User: The target is the ribonuclease VapC, and the binder is a 63-residue minibinder.

Target sequence: MSPAVFVDANVPIYAAGGDHPLKEPCSRILRSVAEDPRPFVTDSEVLQELLHRYLAVGRWELGREVIRTFAEAMHGRIEPVESEDVLTASGLADHQPGVSARDLVHTAVMQRMGTGRIISADTDFDRIEGVERLDPARIGEWQPTISIGKG

Starting binder: SEAERRARARRIARRVLRRFRRAHGADPEPTDEDVDVVLEMAKGLDPDTLTDDELFAFLESVL

Predicted complex (target, then binder):
Amino acid sequence: MSPAVFVDANVPIYAAGGDHPLKEPCSRILRSVAEDPRPFVTDSEVLQELLHRYLAVGRWELGREVIRTFAEAMHGRIEPVESEDVLTASGLADHQPGVSARDLVHTAVMQRMGTGRIISADTDFDRIEGVERLDPARIGEWQPTISIGKG
Amino acid sequence: SEAERRARARRIARRVLRRFRRAHGADPEPTDEDVDVVLEMAKGLDPDTLTDDELFAFLESVL
């Protein structure tokens, strides 16, 4: 059984957005999640990030729908952020200048879950040791490596 | 300077966010935290050449 793959907040954002090159690949990812969430994982900090972004830009009506549908698709696969994850993230911060607190928290949750791959358009993850970023733009190259056939 | 580039990008982001929020029926006045969100989303765009129209189009494309 392959380790789960972490789904970053930019995936549902691009899928719900307008005419952007990442809309279609991110939509494909979400369809895969909705069909079978078991190969995927995310965390509650991703949900908070969606809340923060859509409120900040004044698109809360859209944001409410994005959060609802993403949480439904990821049902059973949304990890809580625990105090130990934040403490781990603080330790990572000592050696990761320029990486956001949010990305460090995601990394800490990933470490606790034993997963090393994240689906994200955010190239900052390329700077984090032990994390492999799966670029949505290159979905055809990596998607077969995470598909677990229904059996 | 780097500080001047960051200040310029921040002014652009605030103007654009005002415009974007108004266009979508929200209170147009963003907080500093709201501006930080936009700057984070747009970090892949070149701050030296960034224009109001480029940033607005980016937000329209992803949000």
């Amino acid at each position: 059984m392959s380790p789960a793959v972490f789904v970053d907040a930019n995936v549902p954002i691009y899928a719900a957005g307008g005419d952007h090159p990442l809309k279609e690949p991110c939509s494909r990812i979400l369809r895969s999640v909705a069909e079978d969430p078991r190969p995927f994982v995310t965390d509650s900090e991703v949900l908070q990030e969606l809340l923060h972004r859509y409120l900040a830009v004044g698109r809360w009506e859209l944001g409410r729908e994005v959060i609802r549908t993403f949480a439904e698709a990821m049902h059973g696969r949304i990890e809580p952020v625990e105090s130990e994850d934040v403490l781990t993230a603080s330790g990572l911060a000592d050696h990761q200048p320029g990486v956001s607190a949010r990305d460090l928290v995601h990394t800490a949750v990933m470490q606790r879950m034993g997963t090393g791959r994240i689906i994200s358009a955010d190239t900052d993850f390329d700077r984090i040791e032990g994390v492999e970023r799966l670029d949505p733009a290159r979905i055809g190259e990596w998607q077969p490596t995470i598909s677990i056939g229904k059996g | 300077s780097e500080a001047e580039r960051r200040a310029r990008a921040r002014r652009i982001a605030r103007r654009v966010l005002r415009r974007f929020r108004r266009a979508h029926g929200a209170d147009p006045e963003p907080t500093d935290e709201d501006v930080d969100v936009v700057l984070e989303m747009a970090k892949g765009l070149d701050p030296d050449t960034l224009t109001d129209d480029e940033l607005f189009a980016f937000l329209e494309s992803v949000l």

What is the site like?

Expert: It centres on target residues H52 to R59, where nonpolar A56 and V57 lie between two arginines, R53 and R59. It also takes in the target's Y14, its G17 to H20 loop, and the acidic pair D122 and D124. All structures and effects on binding here come from computation, not measurement. Each variant is compared with the working design, meaning the best so far.

User: Does the binder gain or lose affinity with V38→F?

Expert: It is predicted to lose affinity. V38, in helix 2, only grazes target V57, and phenylalanine finds no lasting contact. Elsewhere, binder E60 gains a backbone hydrogen bond to target G18, while binder V62 leaves target H20, so the bulky ring may shift the fit.

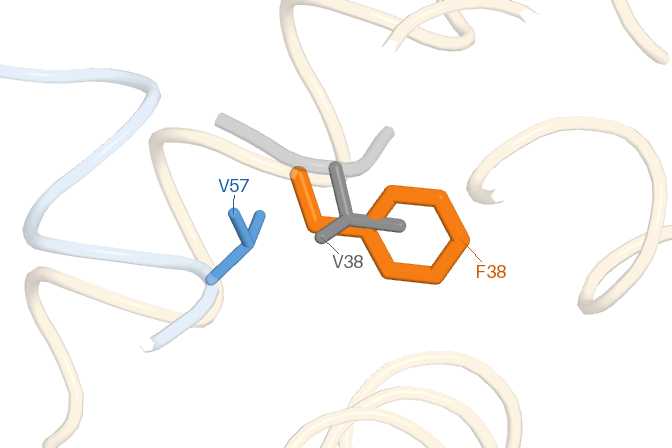
V38→F beside target V57, with the old side chain gray, the new one orange and the target blue. Each close-up shows one of several predicted models, with close polar atoms joined by dashes; the text goes by what most predictions agree on, which may be fewer bonds.

User: Does binding go down with R21→L, E33→S and V62→L?

Expert: Yes, predicted binding drops. L21 still meets target V57 but cannot make arginine's hydrogen bonds to the target backbone at L55 and A56. S33 keeps a hydrogen bond to target H52, and L62 trades target H20 for I13. The lost bonds are a plausible cause, though no replacement is isolated.

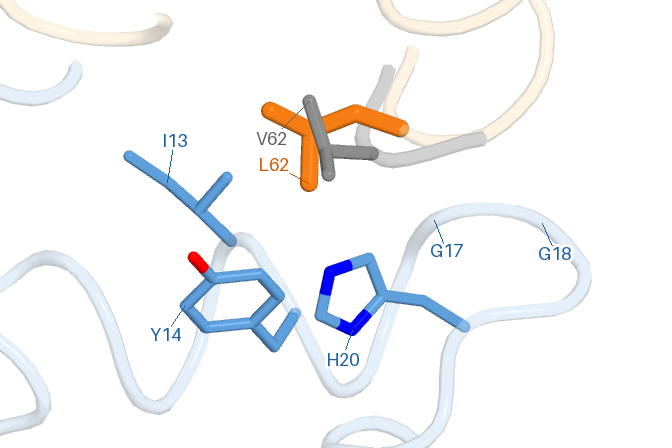
V62→L with target I13, Y14 and H20.

User: Would R21→Y bind any differently?

Expert: Yes, far more weakly in the prediction. The variant has no reliable placement on the target, so its contacts are unknown. Arginine's reach from helix 1 to the target backbone probably helps anchor the binder.

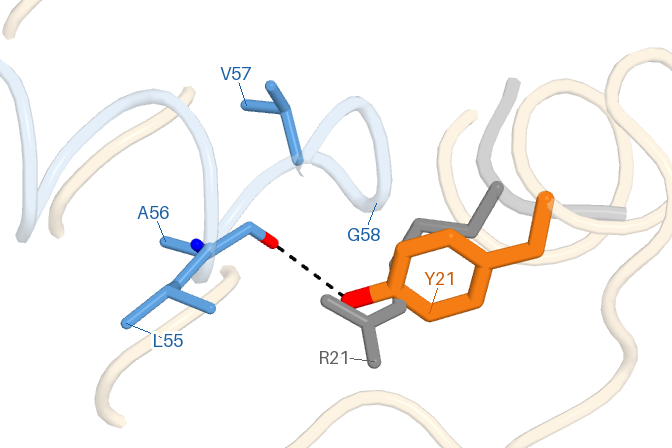
R21→Y with target L55, A56 and V57.

User: Is E33→D tighter, looser or the same?

Expert: Tighter, as modelled, and D33 enters the working design. E33, in helix 2, rests against and hydrogen-bonds to target H52, whereas the shorter aspartate has no persistent partner. The contacts do not explain the gain.

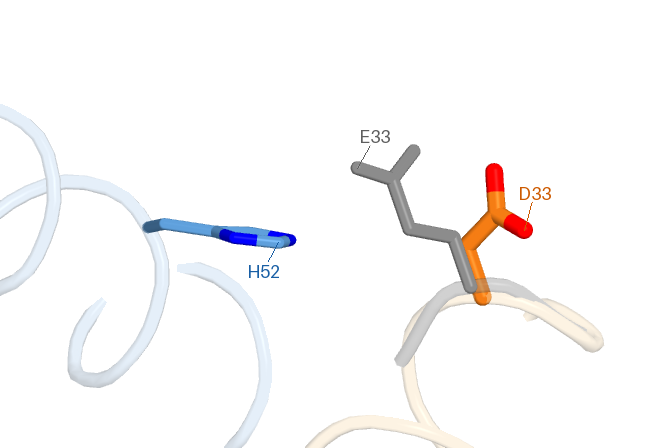
E33→D beside target H52.

User: Does E54→K gain or lose affinity?

Expert: It gains predicted affinity and is carried forward. Neither side chain at this helix 3 position holds a target contact. The reversal might act through overall charge or the binder's own fold.

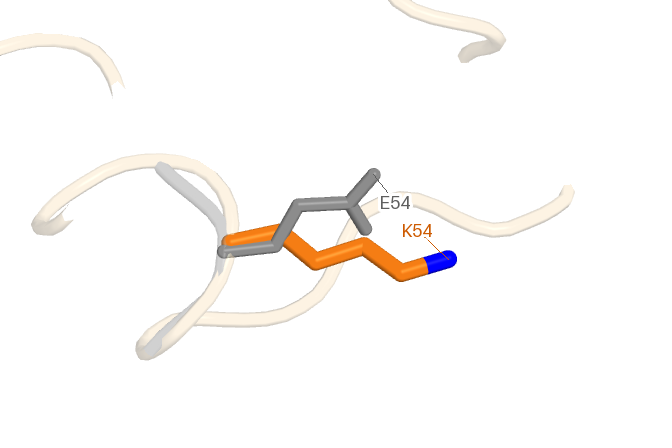
E54→K, with no target residue near enough to draw.

User: Does binding fall after D34→N?

Expert: No, it is computed to stay about level, and D34 remains. Both side chains lie against target A56 from helix 2. They are similar in size, which suggests the charge itself matters little here.

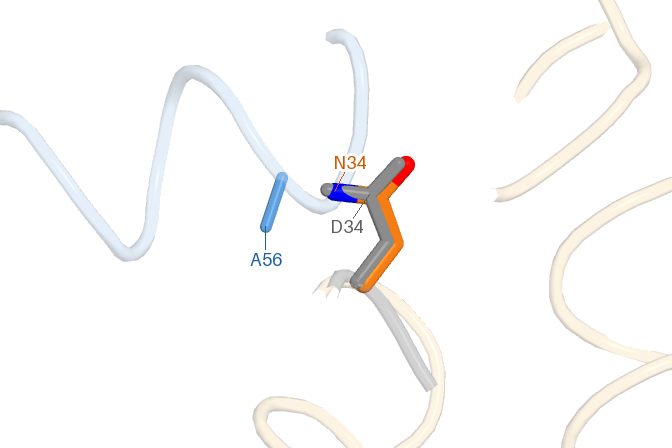
D34→N beside target A56.

User: Would L17→I change the binding?

Expert: Yes, it is expected to weaken. L17, in helix 1, nestles against target V57, while isoleucine merely brushes target A56. Both are hydrophobic, so branching nearer the backbone seems to spoil the fit.

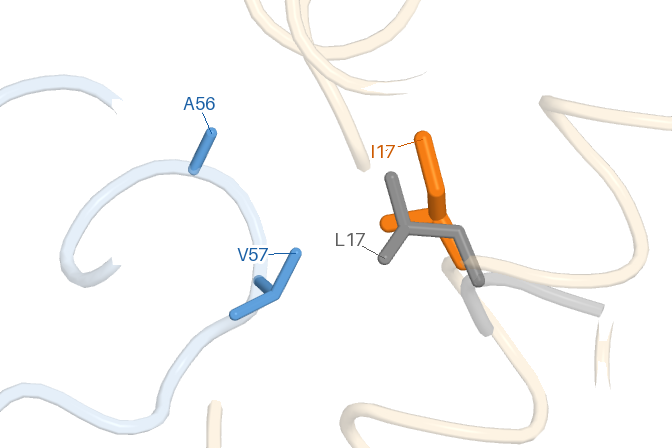
L17→I with target A56 and V57.

User: What is the verdict on R21→E, V38→N and L63→I?

Expert: Much looser by prediction, with no dependable bound arrangement. In the working design, terminal L63 sits against target Y54 and V57, and R21 bonds to the target backbone. Glutamate cannot donate those hydrogen bonds, but any of the three replacements could contribute.

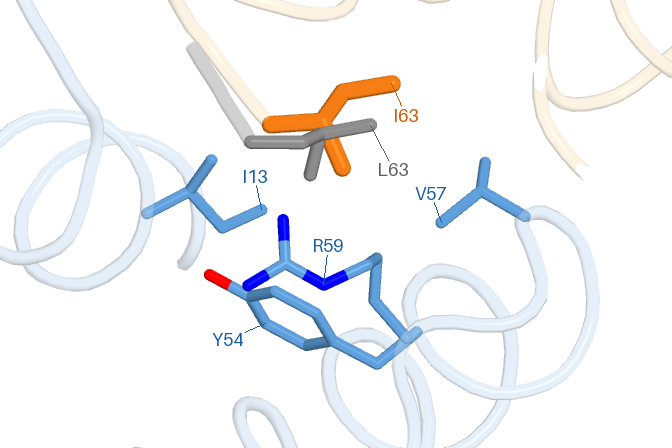
L63→I, overlaid on the earlier design's pose, with target Y54, V57 and R59.

User: Is affinity gained or lost with H24→V?

Expert: Lost, according to the prediction. H24, in helix 1, lies against target R59, and so does valine. Histidine's flat, polar ring may suit the arginine better than a small aliphatic group does.

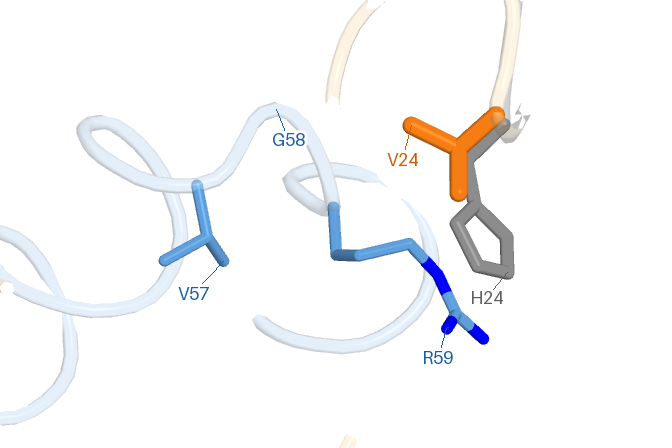
H24→V with target V57, G58 and R59.

User: Does binding go down with E40→I?

Expert: Yes, modelled binding falls sharply. E40, in helix 2, sits near the like charges of target D122 and D124, while isoleucine just skims target R53. Removing an apparent repulsion is not enough, perhaps because a hydrophobic group fits poorly in such charged surroundings.

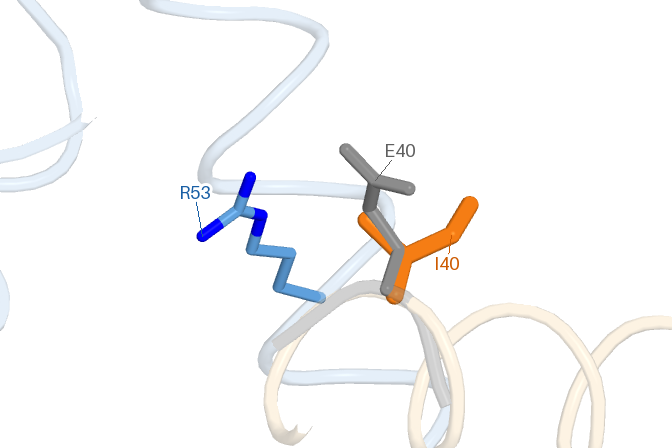
E40→I beside target R53.

User: Would L17→F, F20→I and V62→N bind differently?

Expert: Yes, much more weakly as computed, and no trustworthy placement emerges. Beforehand, L17 and F20 cover target V57, and V62 lies against target Y14 and H20. Altering three hydrophobic contacts probably disrupts packing, though their shares cannot be separated.

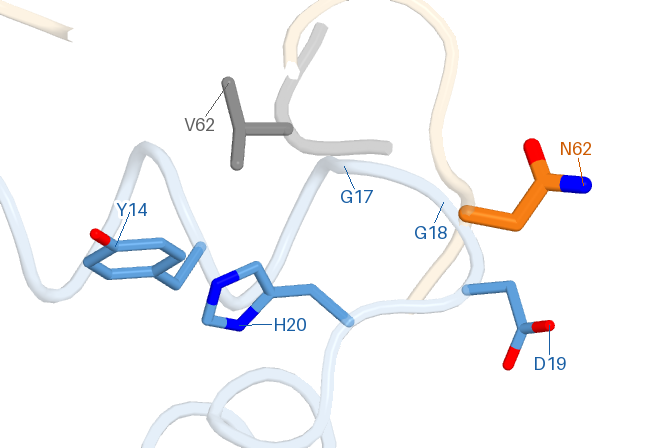
V62→N, overlaid on the earlier design's pose, with target Y14, G18 and H20.

User: Tighter, looser or the same for D34→M?

Expert: Looser, in the model. Methionine touches target A56 just as aspartate does, so the contacts give no clear reason. Since asparagine is tolerated, this position may prefer a short, polar side chain.

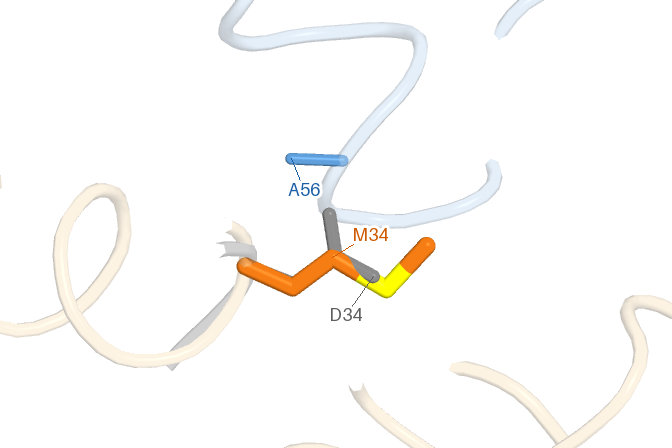
D34→M beside target A56.

User: Do H24→R, A26→G and D27→G gain or lose affinity?

Expert: They lose a great deal of predicted affinity. R24 still meets target R59 but brings a like charge beside it. In the binder's loop, G26 loses alanine's contact with target G58, and position 27 has no stable contact either way. Repulsion and a floppier loop are both plausible causes.

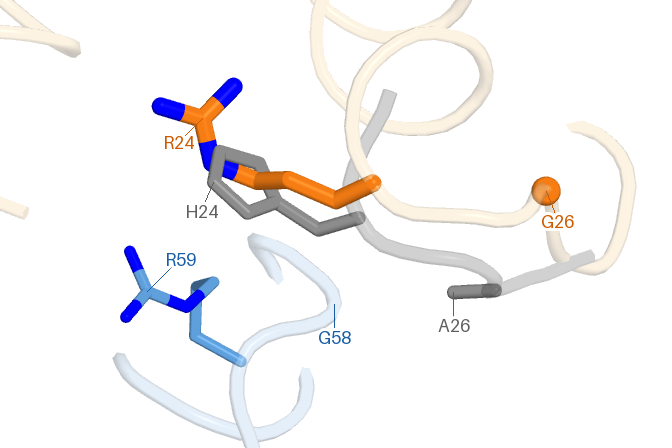
H24→R and A26→G with target G58 and R59.

User: Does binding drop after K43→R?

Expert: Yes, it is predicted to drop. From the loop after helix 2, K43 forms salt bridges with both target D122 and D124, whereas arginine keeps only the one to D124. Lysine's compact charged tip apparently fits the pair better.

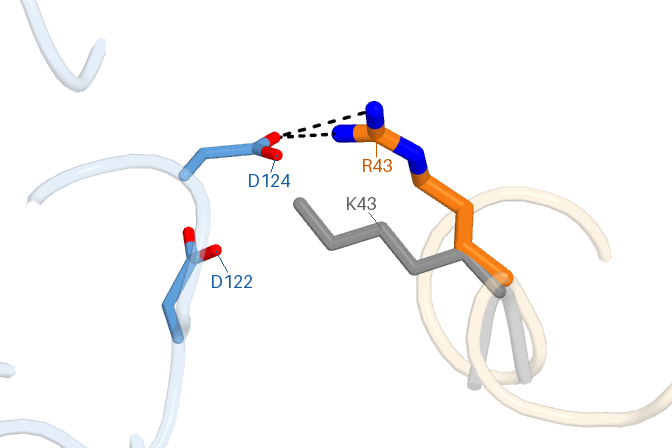
K43→R with target D122 and D124.

User: Would H24→Y, D52→E and K54→E make any difference?

Expert: Yes, expected binding is weaker. Tyrosine keeps the contact with target R59, and binder positions 52 and 54 hold no target contact before or after. K54→E undoes an earlier gain, so the loss cannot be pinned on tyrosine.

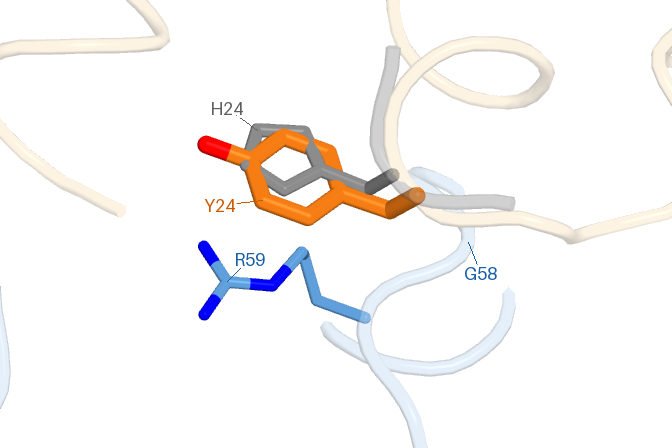
H24→Y with target G58 and R59.

User: What is the verdict on P30→V, E40→D and D53→E?

Expert: Tighter by prediction, and all three join the working design. D40 forms a salt bridge with target R53, where the longer glutamate sat near target D122 and D124. Binder positions 30, in a loop, and 53, in helix 3, make no lasting target contact. Exchanging repulsion for attraction is a likely explanation, but D40 is not tested alone.

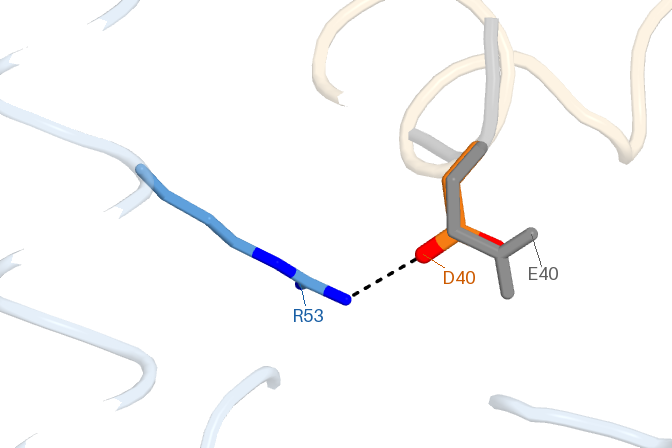
E40→D beside target R53.

User: Does S61→Y gain or lose affinity?

Expert: It loses heavily in computed affinity. S61, in helix 3, makes a backbone-to-backbone hydrogen bond with target G18 and touches target H20. Tyrosine spreads across target D19, H20 and P21 but lacks that bond, possibly because its bulk holds the backbones apart.

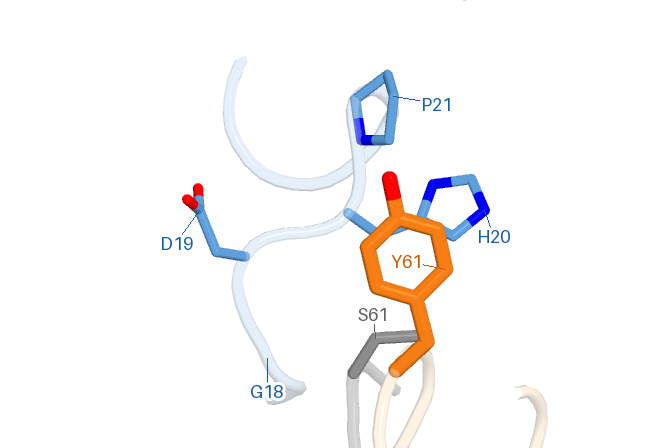
S61→Y with target G18, D19, H20 and P21.

User: Does binding go down with F20→V, A26→I and S61→H?

Expert: Yes, steeply in the prediction. V20 gives up phenylalanine's contact with target R59 and hardly reaches target V57, while I26 stays against target G58. H61 keeps the bond to target G18 and adds one to the backbone of target D19, but binder V62 loses target H20. Lost packing may outweigh the extra bond, though the effects are entangled.

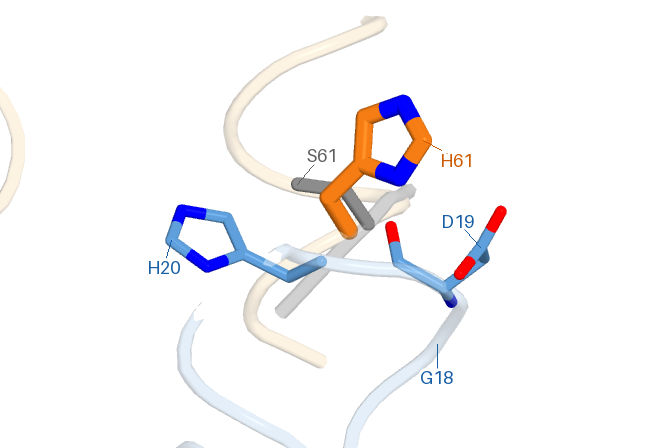
S61→H with target G18, D19 and H20.

User: Would H24→L bind any differently?

Expert: Yes, far more weakly as modelled. Leucine still touches target R59, but binder F20 loses that arginine and binder A26 loses target G58. Histidine may help seat its neighbours as well as making its own contact.

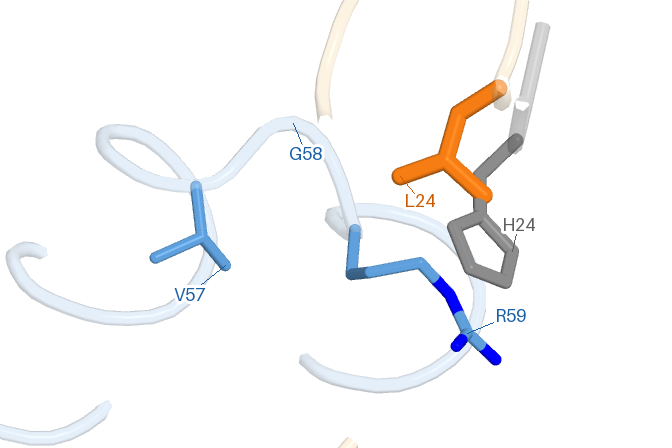
H24→L with target V57, G58 and R59.

User: Which design is best overall?

Expert: The one carrying P30→V, E33→D, E40→D, D53→E and E54→K. It is predicted to bind far better than the start, and its interface is modelled with confidence.

Final binder: SEAERRARARRIARRVLRRFRRAHGADPEVTDDDVDVVLDMAKGLDPDTLTDEKLFAFLESVL

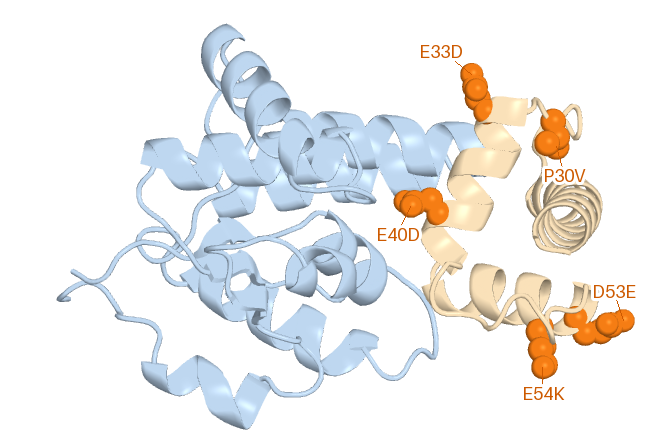
The final complex, with the target pale blue, the binder pale orange and side chains that differ from the start as orange spheres.

User: What does this target want from a binder?

Expert: The predictions favor hydrophobic cover for target V57 from binder L17 and L63, with R21 donating a hydrogen bond to the target backbone and the rings of F20 and H24 against target R59. At the target's G18 and H20, they favor a small S61 beside a nonpolar V62. Binder V37 and M41 also lie against target R53, though neither is varied.

For the charged patch, they favor lysine at binder position 43 to bridge target D122 and D124, and probably a short acid at 40 to pair with target R53. Short polar residues suit binder position 34, while D33 and K54 help without steady contacts.

They disfavor replacing R21 or H24, placing bulky aromatics at binder positions 38 or 61, and putting hydrophobic groups at 34 or 40. Even conservative replacements such as L17→I and K43→R cost predicted affinity, so side-chain shape appears to matter alongside chemical class.